The target is a glyoxalase/fosfomycin resistance/dioxygenase domain-containing protein from Gordonia, and the binder is a nanobody. Structures and outcomes here are all computed, not measured, so any predicted effect on binding may be wrong. Both chains are numbered sequentially from the first residue shown, so the nanobody numbers follow no antibody scheme.

Target sequence: MAHLNPYISFRTNARDAMEFYRETLGGKLVVTTFEDFPDMVPDPSERTLVMHAQLTTDDDLVLMASDTPSGMPYTAPTGISVSLTSPDADELRRVWTGLSDGGTVTIPFDRAPWGSLFGMFTDRFGIAWMIASDG

Starting nanobody: QVQLVESGGGLVQPGGSLRLSCAASGFKVEHVHMYWVRQAPGKGPEWLSHMEGFSDYTKYTDSVKGRFTISRDNAKNTLYLQMNSLKPDDTAVYYCVAQPIGFPEYYYWGQGTQVTVSS

This is the structural model for those sequences.
């Protein structure tokens, strides 16, 4: 039984990002910090960084994240988007409105020539999203 | 502070059973990947079984599949290994190991408990 979920690395703002995602997507968010494993972080002030955060939505979608302590290399994600699709256009418009707030729209959320709703943005935390209807 | 303390090892006859426990502190056993690893004299470590964090998913190596069962009691913060149909080749020191999710190069080991299977 395999699972495939996004795992997003943040510099230091994973908690804020995951709380933001939960506000729009709903569900349960569990956060663990490096306080549990303090030897993994070179600076004690970083012990409150997120070691693992997991959002499980009410529809069983799973999004995972962590912060990157200063002693570890970090590169912001490029060339990948989190794609959310649904047959429920009203739900998608609500998700679009919530997640794109404070971000940068790259393709406005609108009806495509092929008939489905589609849009793209980078959210306020630098994560790229693609929101689409099934048809 | 992470601590992993194994117990339940001992001397047992072939065909016998033992239940190993790993009491964890400093973290929740359901929030990380947990493993049982054994090391026989003169051999490298053998990774026997694991239980994924935030999941009931378990996996076993072929040599123990069907004889050993990994389980976890979240309320007691304890990992278990039920070992049945023990063989002399199962003689080893058994370790409980924790691995934080997302940081796979980090492993936290207990001190181990000796299991000896002998007539």
């Amino acid at each position: 039984m395999a699972h495939l979920n996004p795992y997003i690395s943040f510099r230091t703002n994973a908690r804020d990002a995951m709380e933001f995602y939960r506000e729009t997507l709903g569900g349960k968010l569990v956060v663990t910090t490096f306080e549990d494993f303090p030897d993994m972080v070179p600076d004690p002030s970083e012990r409150t960084l997120v070691m693992h955060a997991q959002l499980t939505t009410d529809d069983d979608l799973v999004l995972m994240a962590s912060d990157t302590p200063s002693g570890m290399p970090y590169t912001a994600p490029t060339g990948i988007s989190v794609s959310l699709t649904s047959p429920d256009a009203d739900e998608l418009r609500r998700v679009w409105t919530g997640l794109s707030d404070g971000g940068t729209v790259t393709i406005p959320f609108d009806r495509a020539p092929w008939g489905s709703l589609f849009g793209m943005f980078t959210d306020r935390f630098g994560i790229a999203w693609m929101i689409a209807s099934d048809g | 502070q992470v601590q992993l303390v194994e117990s339940g090892g001992g001397l047992v006859q072939p065909g016998g059973s033992l239940r190993l426990s790993c009491a964890a502190s400093g973290f929740k056993v359901e929030h990380v990947h947990m493993y049982w690893v054994r090391q026989a004299p003169g051999k490298g470590p053998e990774w026997l079984s694991h239980m994924e964090g935030f999941s009931d998913y378990t996996k076993y190596t072929d040599s123990v599949k069907g004889r050993f069962t990994i389980s976890r009691d979240n309320a007691k913060n304890t990992l278990y290994l039920q070992m049945n149909s023990l063989k002399p080749d199962d003689t080893a020191v058994y370790y409980c190991v924790a691995q934080p999710i997302g940081f796979p190069e980090y492993y936290y080991w207990g001190q181990g408990t000796q299991v000896t299977v002998s007539s």

The starting design sits on a greasy patch of the target with an acidic rim. Phe37 of the target is the hub: Val2, Phe27, Val32, Pro100 and Tyr108 of the nanobody all pack on it. Phe103, in the long CDR3 loop, lies among the target's Phe34, Met40, Met51, Ser66, Pro69 and Met72, while Tyr106 adds contact with Met40 and Met72. To one side, Phe54 in CDR2 covers Val30, His52 and Gln54, Ile101 meets His52, and His31 rests on Thr32. At the rim, Phe27 also touches Asp36, and Tyr108 hydrogen-bonds to Asp39.

## Trial 1: Tyr57Trp + Tyr108Phe

The first mutant changes CDR2 and CDR3. Tyr57 has no steady contact with the target; Tyr108 packs on the target's Phe37 and Asp39 and hydrogen-bonds to Asp39. The pair is predicted to be harmless, with no real change in affinity, and the parent stays as it was. Trp57 only grazes the target's Met1, while Phe108 keeps Phe37 and picks up Met40. Greasy contact with Met40 may offset the lost hydrogen bond.

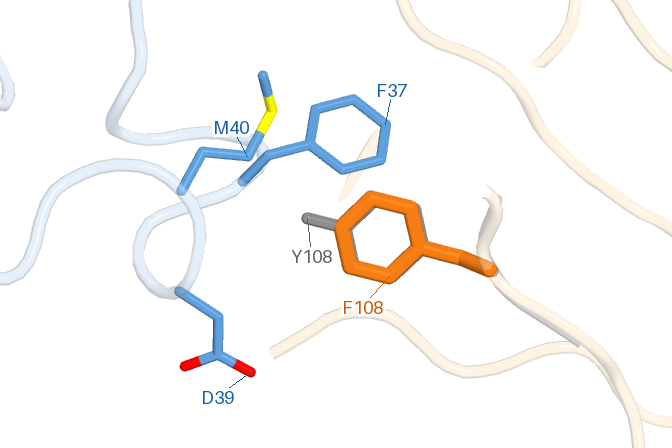
Close-up of Tyr108Phe, old side chain gray, new one orange, with the target's Phe37, Asp39 and Met40 in blue. Each close-up shows one of several predicted models, with close polar atoms joined by dashes; the description keeps to bonds found in a majority of the models.

## Trial 2: Val32Ala + Ile101Pro

Val32, in CDR1, packs on the target's Phe37, and Ile101, in CDR3, packs on His52. This mutant trims the first and swaps the second for a rigid proline. Predicted affinity falls, and the parent is kept. The model does not settle on a binding pose, so no new contacts can be read. Alanine offers less greasy surface to Phe37, which probably contributes, but the two substitutions are not separated.

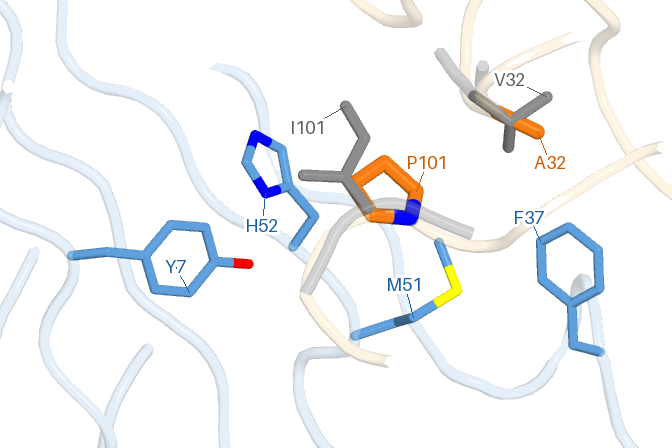
Close-up of Val32Ala and Ile101Pro, with the target's Tyr7, Phe37, Met51 and His52.

## Trial 3: Phe54Leu + Tyr106Trp + Tyr107Glu

Phe54 packs on the target's Val30, His52 and Gln54, and Tyr106 on Met40 and Met72. Tyr107 has no steady contact. With all three replaced, predicted affinity rises, and this mutant becomes the parent. Leu54 keeps Val30 and Gln54 but gives up His52; Trp106 holds Met40 and trades Met72 for Asp39; Glu107 still touches nothing steadily. Nearby, His31 now hydrogen-bonds to Thr32 instead of packing on it. The larger aromatic surface of Trp106 is a plausible source of the gain, though the trial cannot assign it.

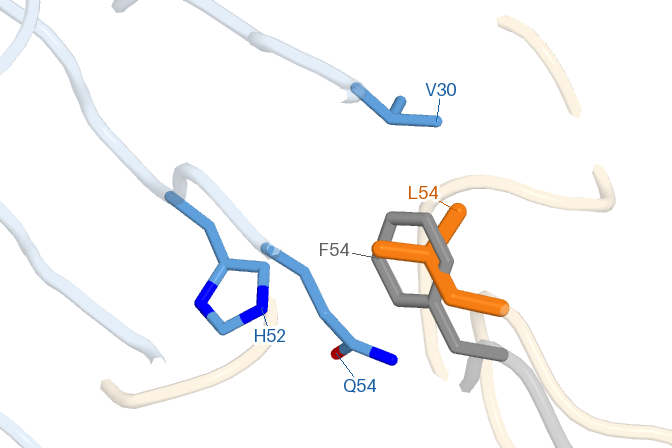
Close-up of Phe54Leu, with the target's Val30, His52 and Gln54.

## Trial 4: Val32Ile + Tyr108Asn

Val32 packs on the target's Phe37. Tyr108 packs on Phe37 and Asp39 and hydrogen-bonds to Asp39. This mutant lengthens the first side chain and shortens the second, exchanging an aromatic ring for a small amide. The pair is predicted to be harmful, and the parent stands. Ile32 still packs on Phe37, but Asn108 hardly reaches it and loses Asp39, and the hydrogen bond from His31 to Thr32 disappears. The smaller side chain at 108 probably leaves Phe37 less covered, though Ile32 may share the blame.

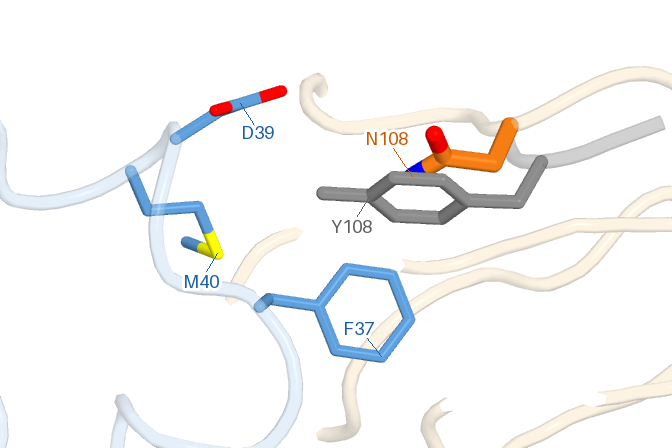
Close-up of Tyr108Asn, with the target's Phe37, Asp39 and Met40.

## Trial 5: Val32Ile + Phe103Tyr + Tyr108Asn

The same two substitutions return with a third, Phe103Tyr. In the parent, Phe103 packs on the target's Phe34, Met40, Met51 and Met72, while Val32 and Tyr108 make the contacts just described. Predicted affinity decreases, and the parent is retained. Tyr103 gains a hydrogen bond to the backbone of Met51 but loses Met72. Ile32 and Asn108 both pack on Phe37, and His31 packs on Thr32 rather than hydrogen-bonding to it. The new polar contact evidently does not make up for the rest, and the contacts do not show which change costs most.

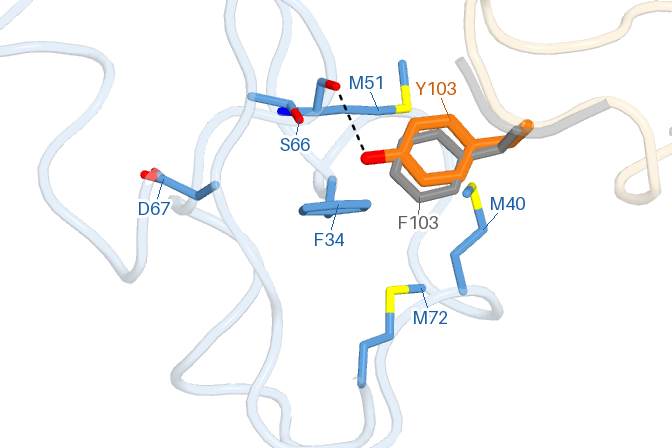
Close-up of Phe103Tyr, with the target's Phe34, Met40, Met51, Ser66, Asp67 and Met72.

## Trial 6: Gly53Ala + Leu54Phe + Trp106Tyr

This mutant restores the starting residues at 54 and 106 and adds a methyl group at 53. Leu54 packs on the target's Val30 and Gln54, Trp106 on Asp39 and Met40, and Gly53 has no steady contact. Predicted affinity falls, so the parent keeps Leu54 and Trp106. Phe54 regains His52, yet Tyr106 loses Asp39 and keeps only Met40. The smaller ring at 106 may account for some of the loss, but Ala53 clouds the comparison.

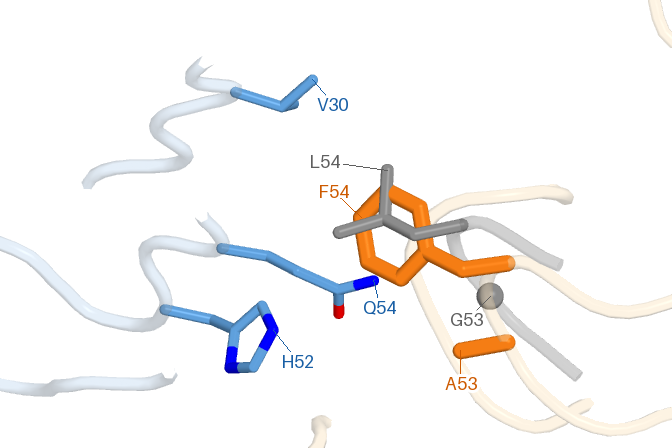
Close-up of Gly53Ala and Leu54Phe, with the target's Val30, His52 and Gln54.

## Trial 7: Pro100Lys + Tyr108Phe

Pro100 packs on three greasy target residues, Phe37, Met40 and Met51. Tyr108 packs on Phe37 and Asp39, with its hydrogen bond to Asp39. Here the first becomes a long, charged lysine and the second loses its hydroxyl. The pair is predicted to be very harmful, and the parent is unchanged. No reliable pose emerges. A positive charge is likely a poor fit for the greasy surroundings of Pro100.

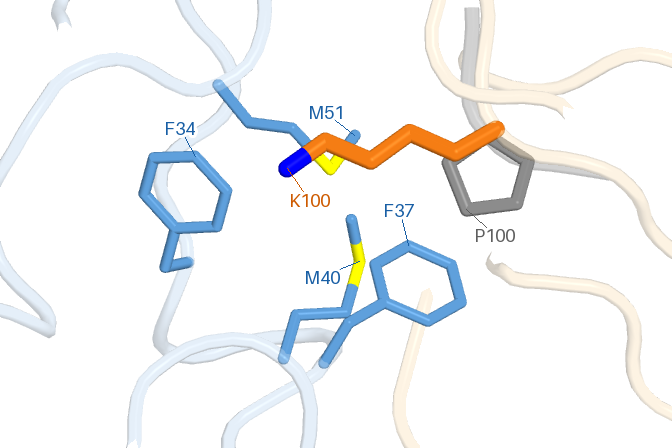
Close-up of Pro100Lys, the mutant laid onto the parent's pose, with the target's Phe34, Phe37, Met40 and Met51.

## Trial 8: Phe27Gly + Phe103Trp

Phe27 packs on the target's Asp36 and Phe37; Phe103 packs on Phe34, Met40, Met51 and Met72. One substitution removes an aromatic side chain, and the other enlarges one. Predicted affinity increases, and both are carried forward. Gly27 has only a faint contact with Asp36. Trp103 keeps all its neighbors, adds Pro69, and hydrogen-bonds to the backbone of Met51. At the edge, Gln1 packs on Pro38, and the backbone of Val2 hydrogen-bonds to that of Asp36. The wider, partly polar Trp103 probably helps, though the trial does not isolate it.

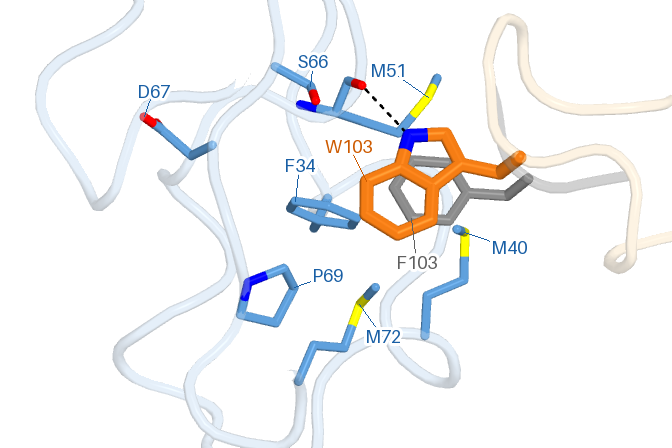
Close-up of Phe103Trp, with the target's Phe34, Met40, Met51, Ser66, Asp67, Pro69 and Met72.

## Trial 9: Gly26Ser + Pro100Arg

Gly26 brushes the target's Asp36, and Pro100 packs on Phe37, Met40 and Met51. The mutant puts a small hydroxyl at 26 and a long positive charge at 100. It is predicted to be harmful, and the parent remains. Ser26 makes the same faint contact as before. Arg100 hydrogen-bonds to Ser66 and the backbone of Met51, and packs on Phe34 and Met51, but leaves Phe37 and Met40; Trp103 also loses Phe34 and Met40. The new hydrogen bonds probably do not repay the lost greasy contact.

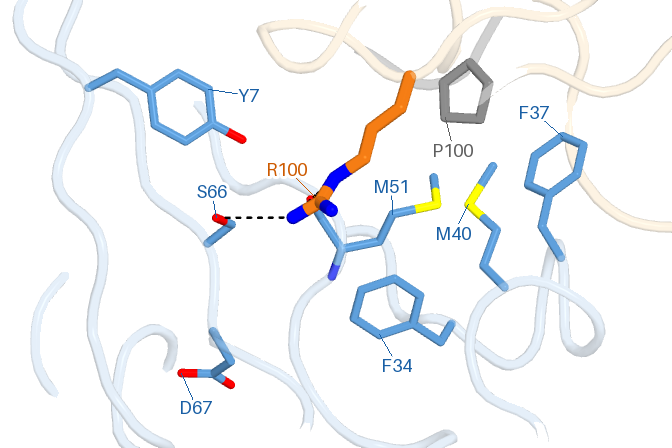
Close-up of Pro100Arg, with the target's Tyr7, Phe34, Phe37, Met40, Met51, Ser66 and Asp67.

## Trial 10: Gly27Phe

A single substitution returns phenylalanine to position 27, where glycine scarcely meets the target's Asp36. Predicted affinity rises, and Phe27 joins the parent. It packs on Asp36 and Phe37 again, while the packing of Gln1 on Pro38 and the backbone hydrogen bond between Val2 and Asp36 are lost. Since nothing else changes, the predicted gain belongs to this position: an aromatic ring probably covers Phe37 in a way glycine cannot.

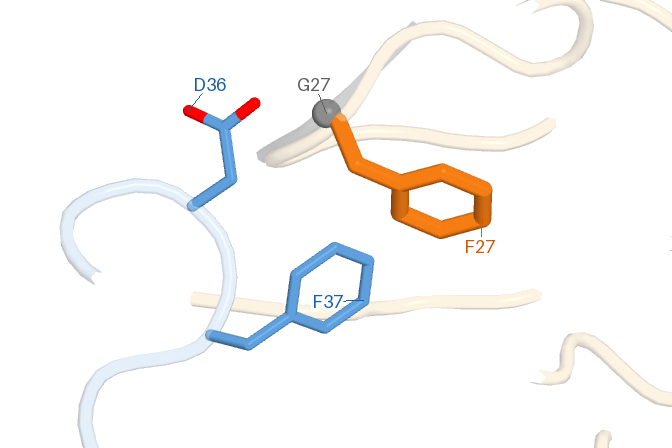
Close-up of Gly27Phe, with the target's Asp36 and Phe37.

## Trial 11: Phe27Tyr + Pro100Glu + Gly102Tyr

Phe27 packs on the target's Asp36 and Phe37, Pro100 on Phe37, Met40 and Met51, and Gly102 lightly touches Tyr7. This mutant adds a hydroxyl, a negative charge and a bulky ring, respectively. Predicted affinity falls sharply, and the parent is kept. The model finds no dependable pose. The charge of Glu100 is likely unwelcome beside greasy residues, but the three effects cannot be told apart.

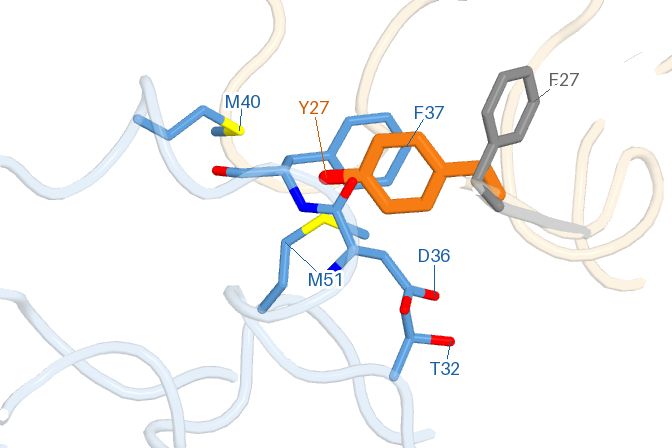
Close-up of Phe27Tyr, the mutant laid onto the parent's pose, with the target's Thr32, Asp36, Phe37, Met40 and Met51.

## Trial 12: Ile101Leu + Gly102Leu

Ile101 packs on the target's His52, and its neighbor Gly102 just meets Tyr7. Both become leucine. The pair is predicted to be very harmful, and the parent carries on unaltered. Again the binding pose is uncertain. Leucine resembles isoleucine in size and greasiness, so the added bulk at 102 is the likelier problem, though this is not tested alone.

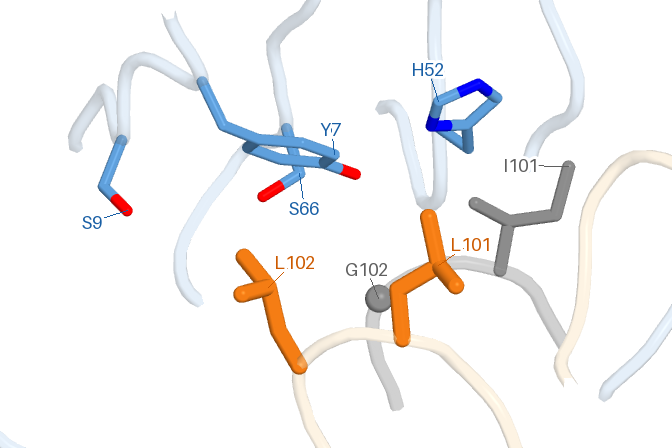
Close-up of Ile101Leu and Gly102Leu, with the target's Tyr7, Ser9, His52 and Ser66.

## Trial 13: Gly26Asn + Tyr108Asn

Gly26 grazes the target's Asp36. Tyr108 packs on Phe37 and Asp39 and hydrogen-bonds to Asp39. Both become asparagine. Predicted affinity increases, and the mutant becomes the parent. The side chain of Asn26 hydrogen-bonds to the backbone of Glu35 and Asp36, and Asn108 keeps Phe37 but not Asp39. Gln3 now packs on Phe37 and hydrogen-bonds to the backbone of Asp36, while Val2 leaves Phe37 and Trp103 no longer packs on Met51. The new polar contacts of Asn26 may outweigh what is lost at 108, but the two substitutions arrive together.

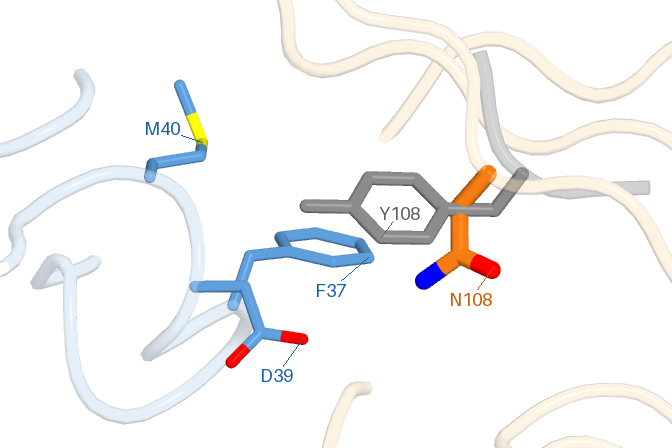
Close-up of Tyr108Asn, with the target's Phe37, Asp39 and Met40.

## Trial 14: Asn26Asp + Ala98Pro

Asn26 hydrogen-bonds to the backbone of the target's Glu35 and Asp36, and Ala98 packs on Phe37. The mutant exchanges an amide for an acid and a small residue for a rigid one. Predicted affinity decreases, and the parent holds. Asp26 hardly touches Asp36 and loses both hydrogen bonds. Pro98 still packs on Phe37, but Gln3 and Asn108 come away from it. Negative charge near Glu35 and Asp36 is probably repelled, though Pro98 may also contribute.

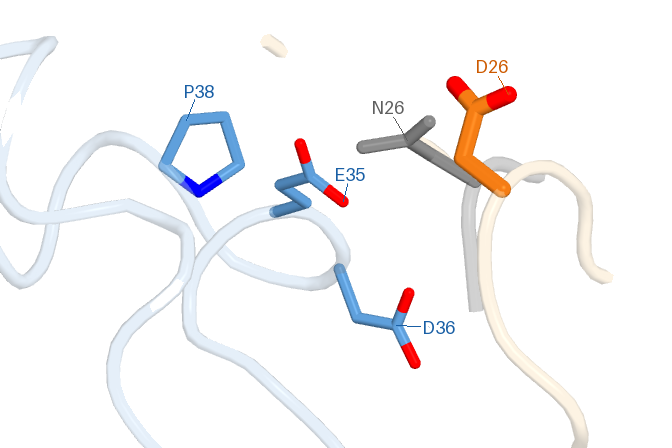
Close-up of Asn26Asp, with the target's Glu35, Asp36 and Pro38.

## Trial 15: Phe27Ile + Val32Leu + Trp103Ile

Phe27 packs on the target's Asp36 and Phe37, and Val32 on Phe37. Trp103 packs on Phe34, Met40 and Met72 and hydrogen-bonds to the backbone of Met51. All three become aliphatic residues. Predicted affinity drops heavily, and the parent is untouched. No trustworthy pose results. Isoleucine is much smaller than tryptophan and cannot make its hydrogen bond, a likely part of the loss.

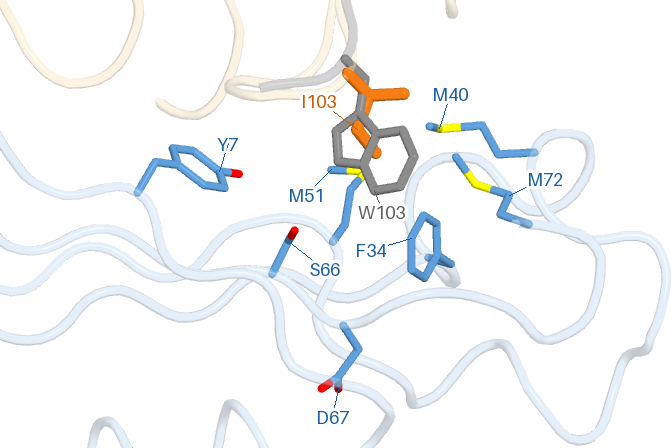
Close-up of Trp103Ile, the mutant laid onto the parent's pose, with the target's Tyr7, Phe34, Met40, Met51, Ser66, Asp67 and Met72.

## Trial 16: Gly102Arg + Trp106Phe

Gly102 lightly meets the target's Tyr7, and Trp106 packs on Asp39 and Met40. The first gains a long charged side chain, and the second a smaller ring. The pair is predicted to be very harmful, and the parent survives. Arg102 packs on Tyr7, but Phe106 keeps only Met40. Gln3 loses its contacts with Asp36 and Phe37, and Asn26 loses its hydrogen bond to Glu35. Bulk at 102 may disturb the fit, but the contacts do not fully explain so large a drop.

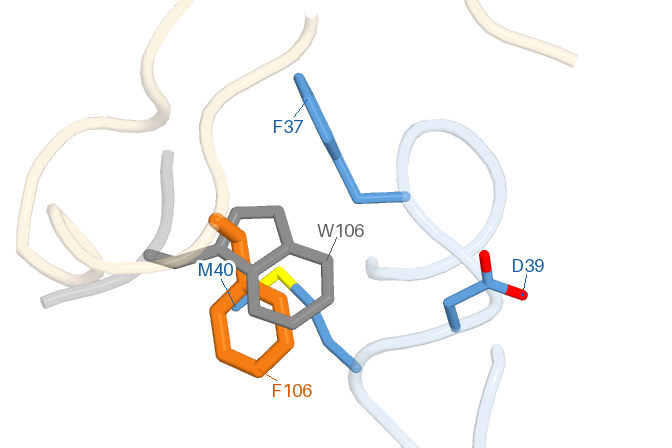
Close-up of Trp106Phe, with the target's Phe37, Asp39 and Met40.

## Trial 17: Phe27Ile + His31Phe + Trp103Tyr

Phe27 packs on the target's Asp36 and Phe37, and His31 on Val30 and Thr32. Trp103 has the contacts described two trials earlier. The mutant replaces all three. Predicted affinity falls steeply, and the parent stays. The pose is not reliable enough to show new contacts. Tyrosine is smaller than tryptophan, so it probably covers less of the greasy pocket, but the other two changes may matter as much.

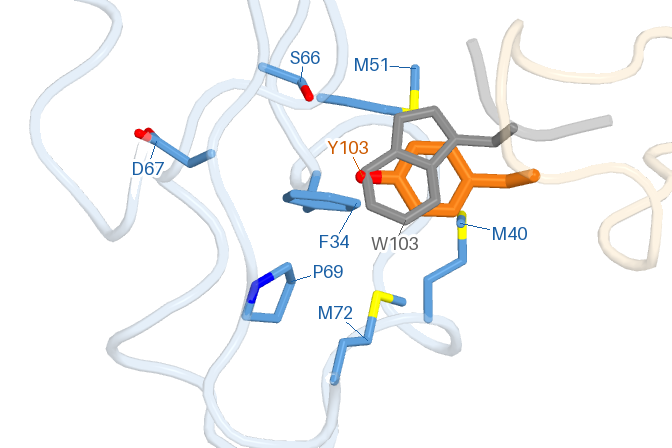
Close-up of Trp103Tyr, with the target's Phe34, Met40, Met51, Ser66, Asp67, Pro69 and Met72.

## What this target wants from a binder

The best design overall is the Trial 13 mutant, with a predicted affinity far above that of the start. It differs from the start by Gly26Asn, Phe54Leu, Phe103Trp, Tyr106Trp, Tyr107Glu and Tyr108Asn.

Final nanobody: QVQLVESGGGLVQPGGSLRLSCAASNFKVEHVHMYWVRQAPGKGPEWLSHMEGLSDYTKYTDSVKGRFTISRDNAKNTLYLQMNSLKPDDTAVYYCVAQPIGWPEWENWGQGTQVTVSS

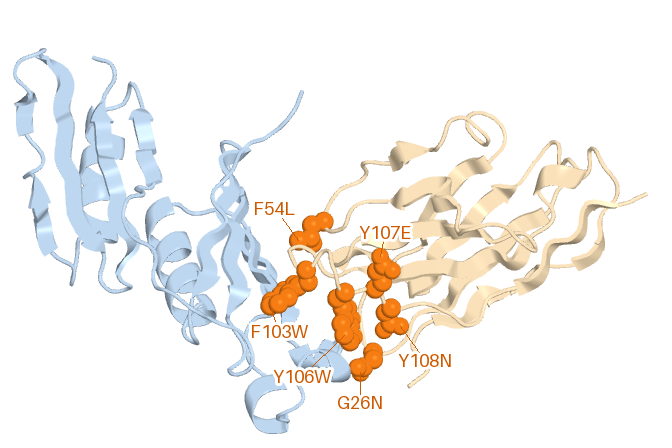
The whole final complex, target pale blue and nanobody pale orange, with side chains that differ from the start as orange spheres.

The predictions favor a greasy, aromatic core around the target's Phe34, Phe37, Met40 and Met51. Position 27 gives the clearest lesson: phenylalanine beats glycine when nothing else changes. Position 103 seems to want tryptophan, large and able to hydrogen-bond to the backbone of Met51; mutants with tyrosine or isoleucine there do worse, always alongside other changes. Tryptophan also looks best at 106, and leucine serves well at 54, with the same caution.

Around this core, compact residues appear to suit the tight spots. Proline at 100 is preferred over lysine, arginine or glutamate, and glycine at 102 over tyrosine, leucine or arginine. Valine at 32 and isoleucine at 101 are best left alone, since every mutant that alters them is predicted to be worse, though none does so singly.

At the acidic rim, position 26 favors a neutral side chain that can hydrogen-bond to the backbone of Glu35 and Asp36; asparagine fits, while aspartate probably meets repulsion. Position 108 is more tolerant and depends on its company: asparagine appears in both better and worse mutants, so the hydrogen bond from tyrosine to Asp39 seems dispensable. What to avoid, on these predictions, is charge at 100, bulk at 102, negative charge at 26, and any shrinking of the aromatic residues at 27 and 103.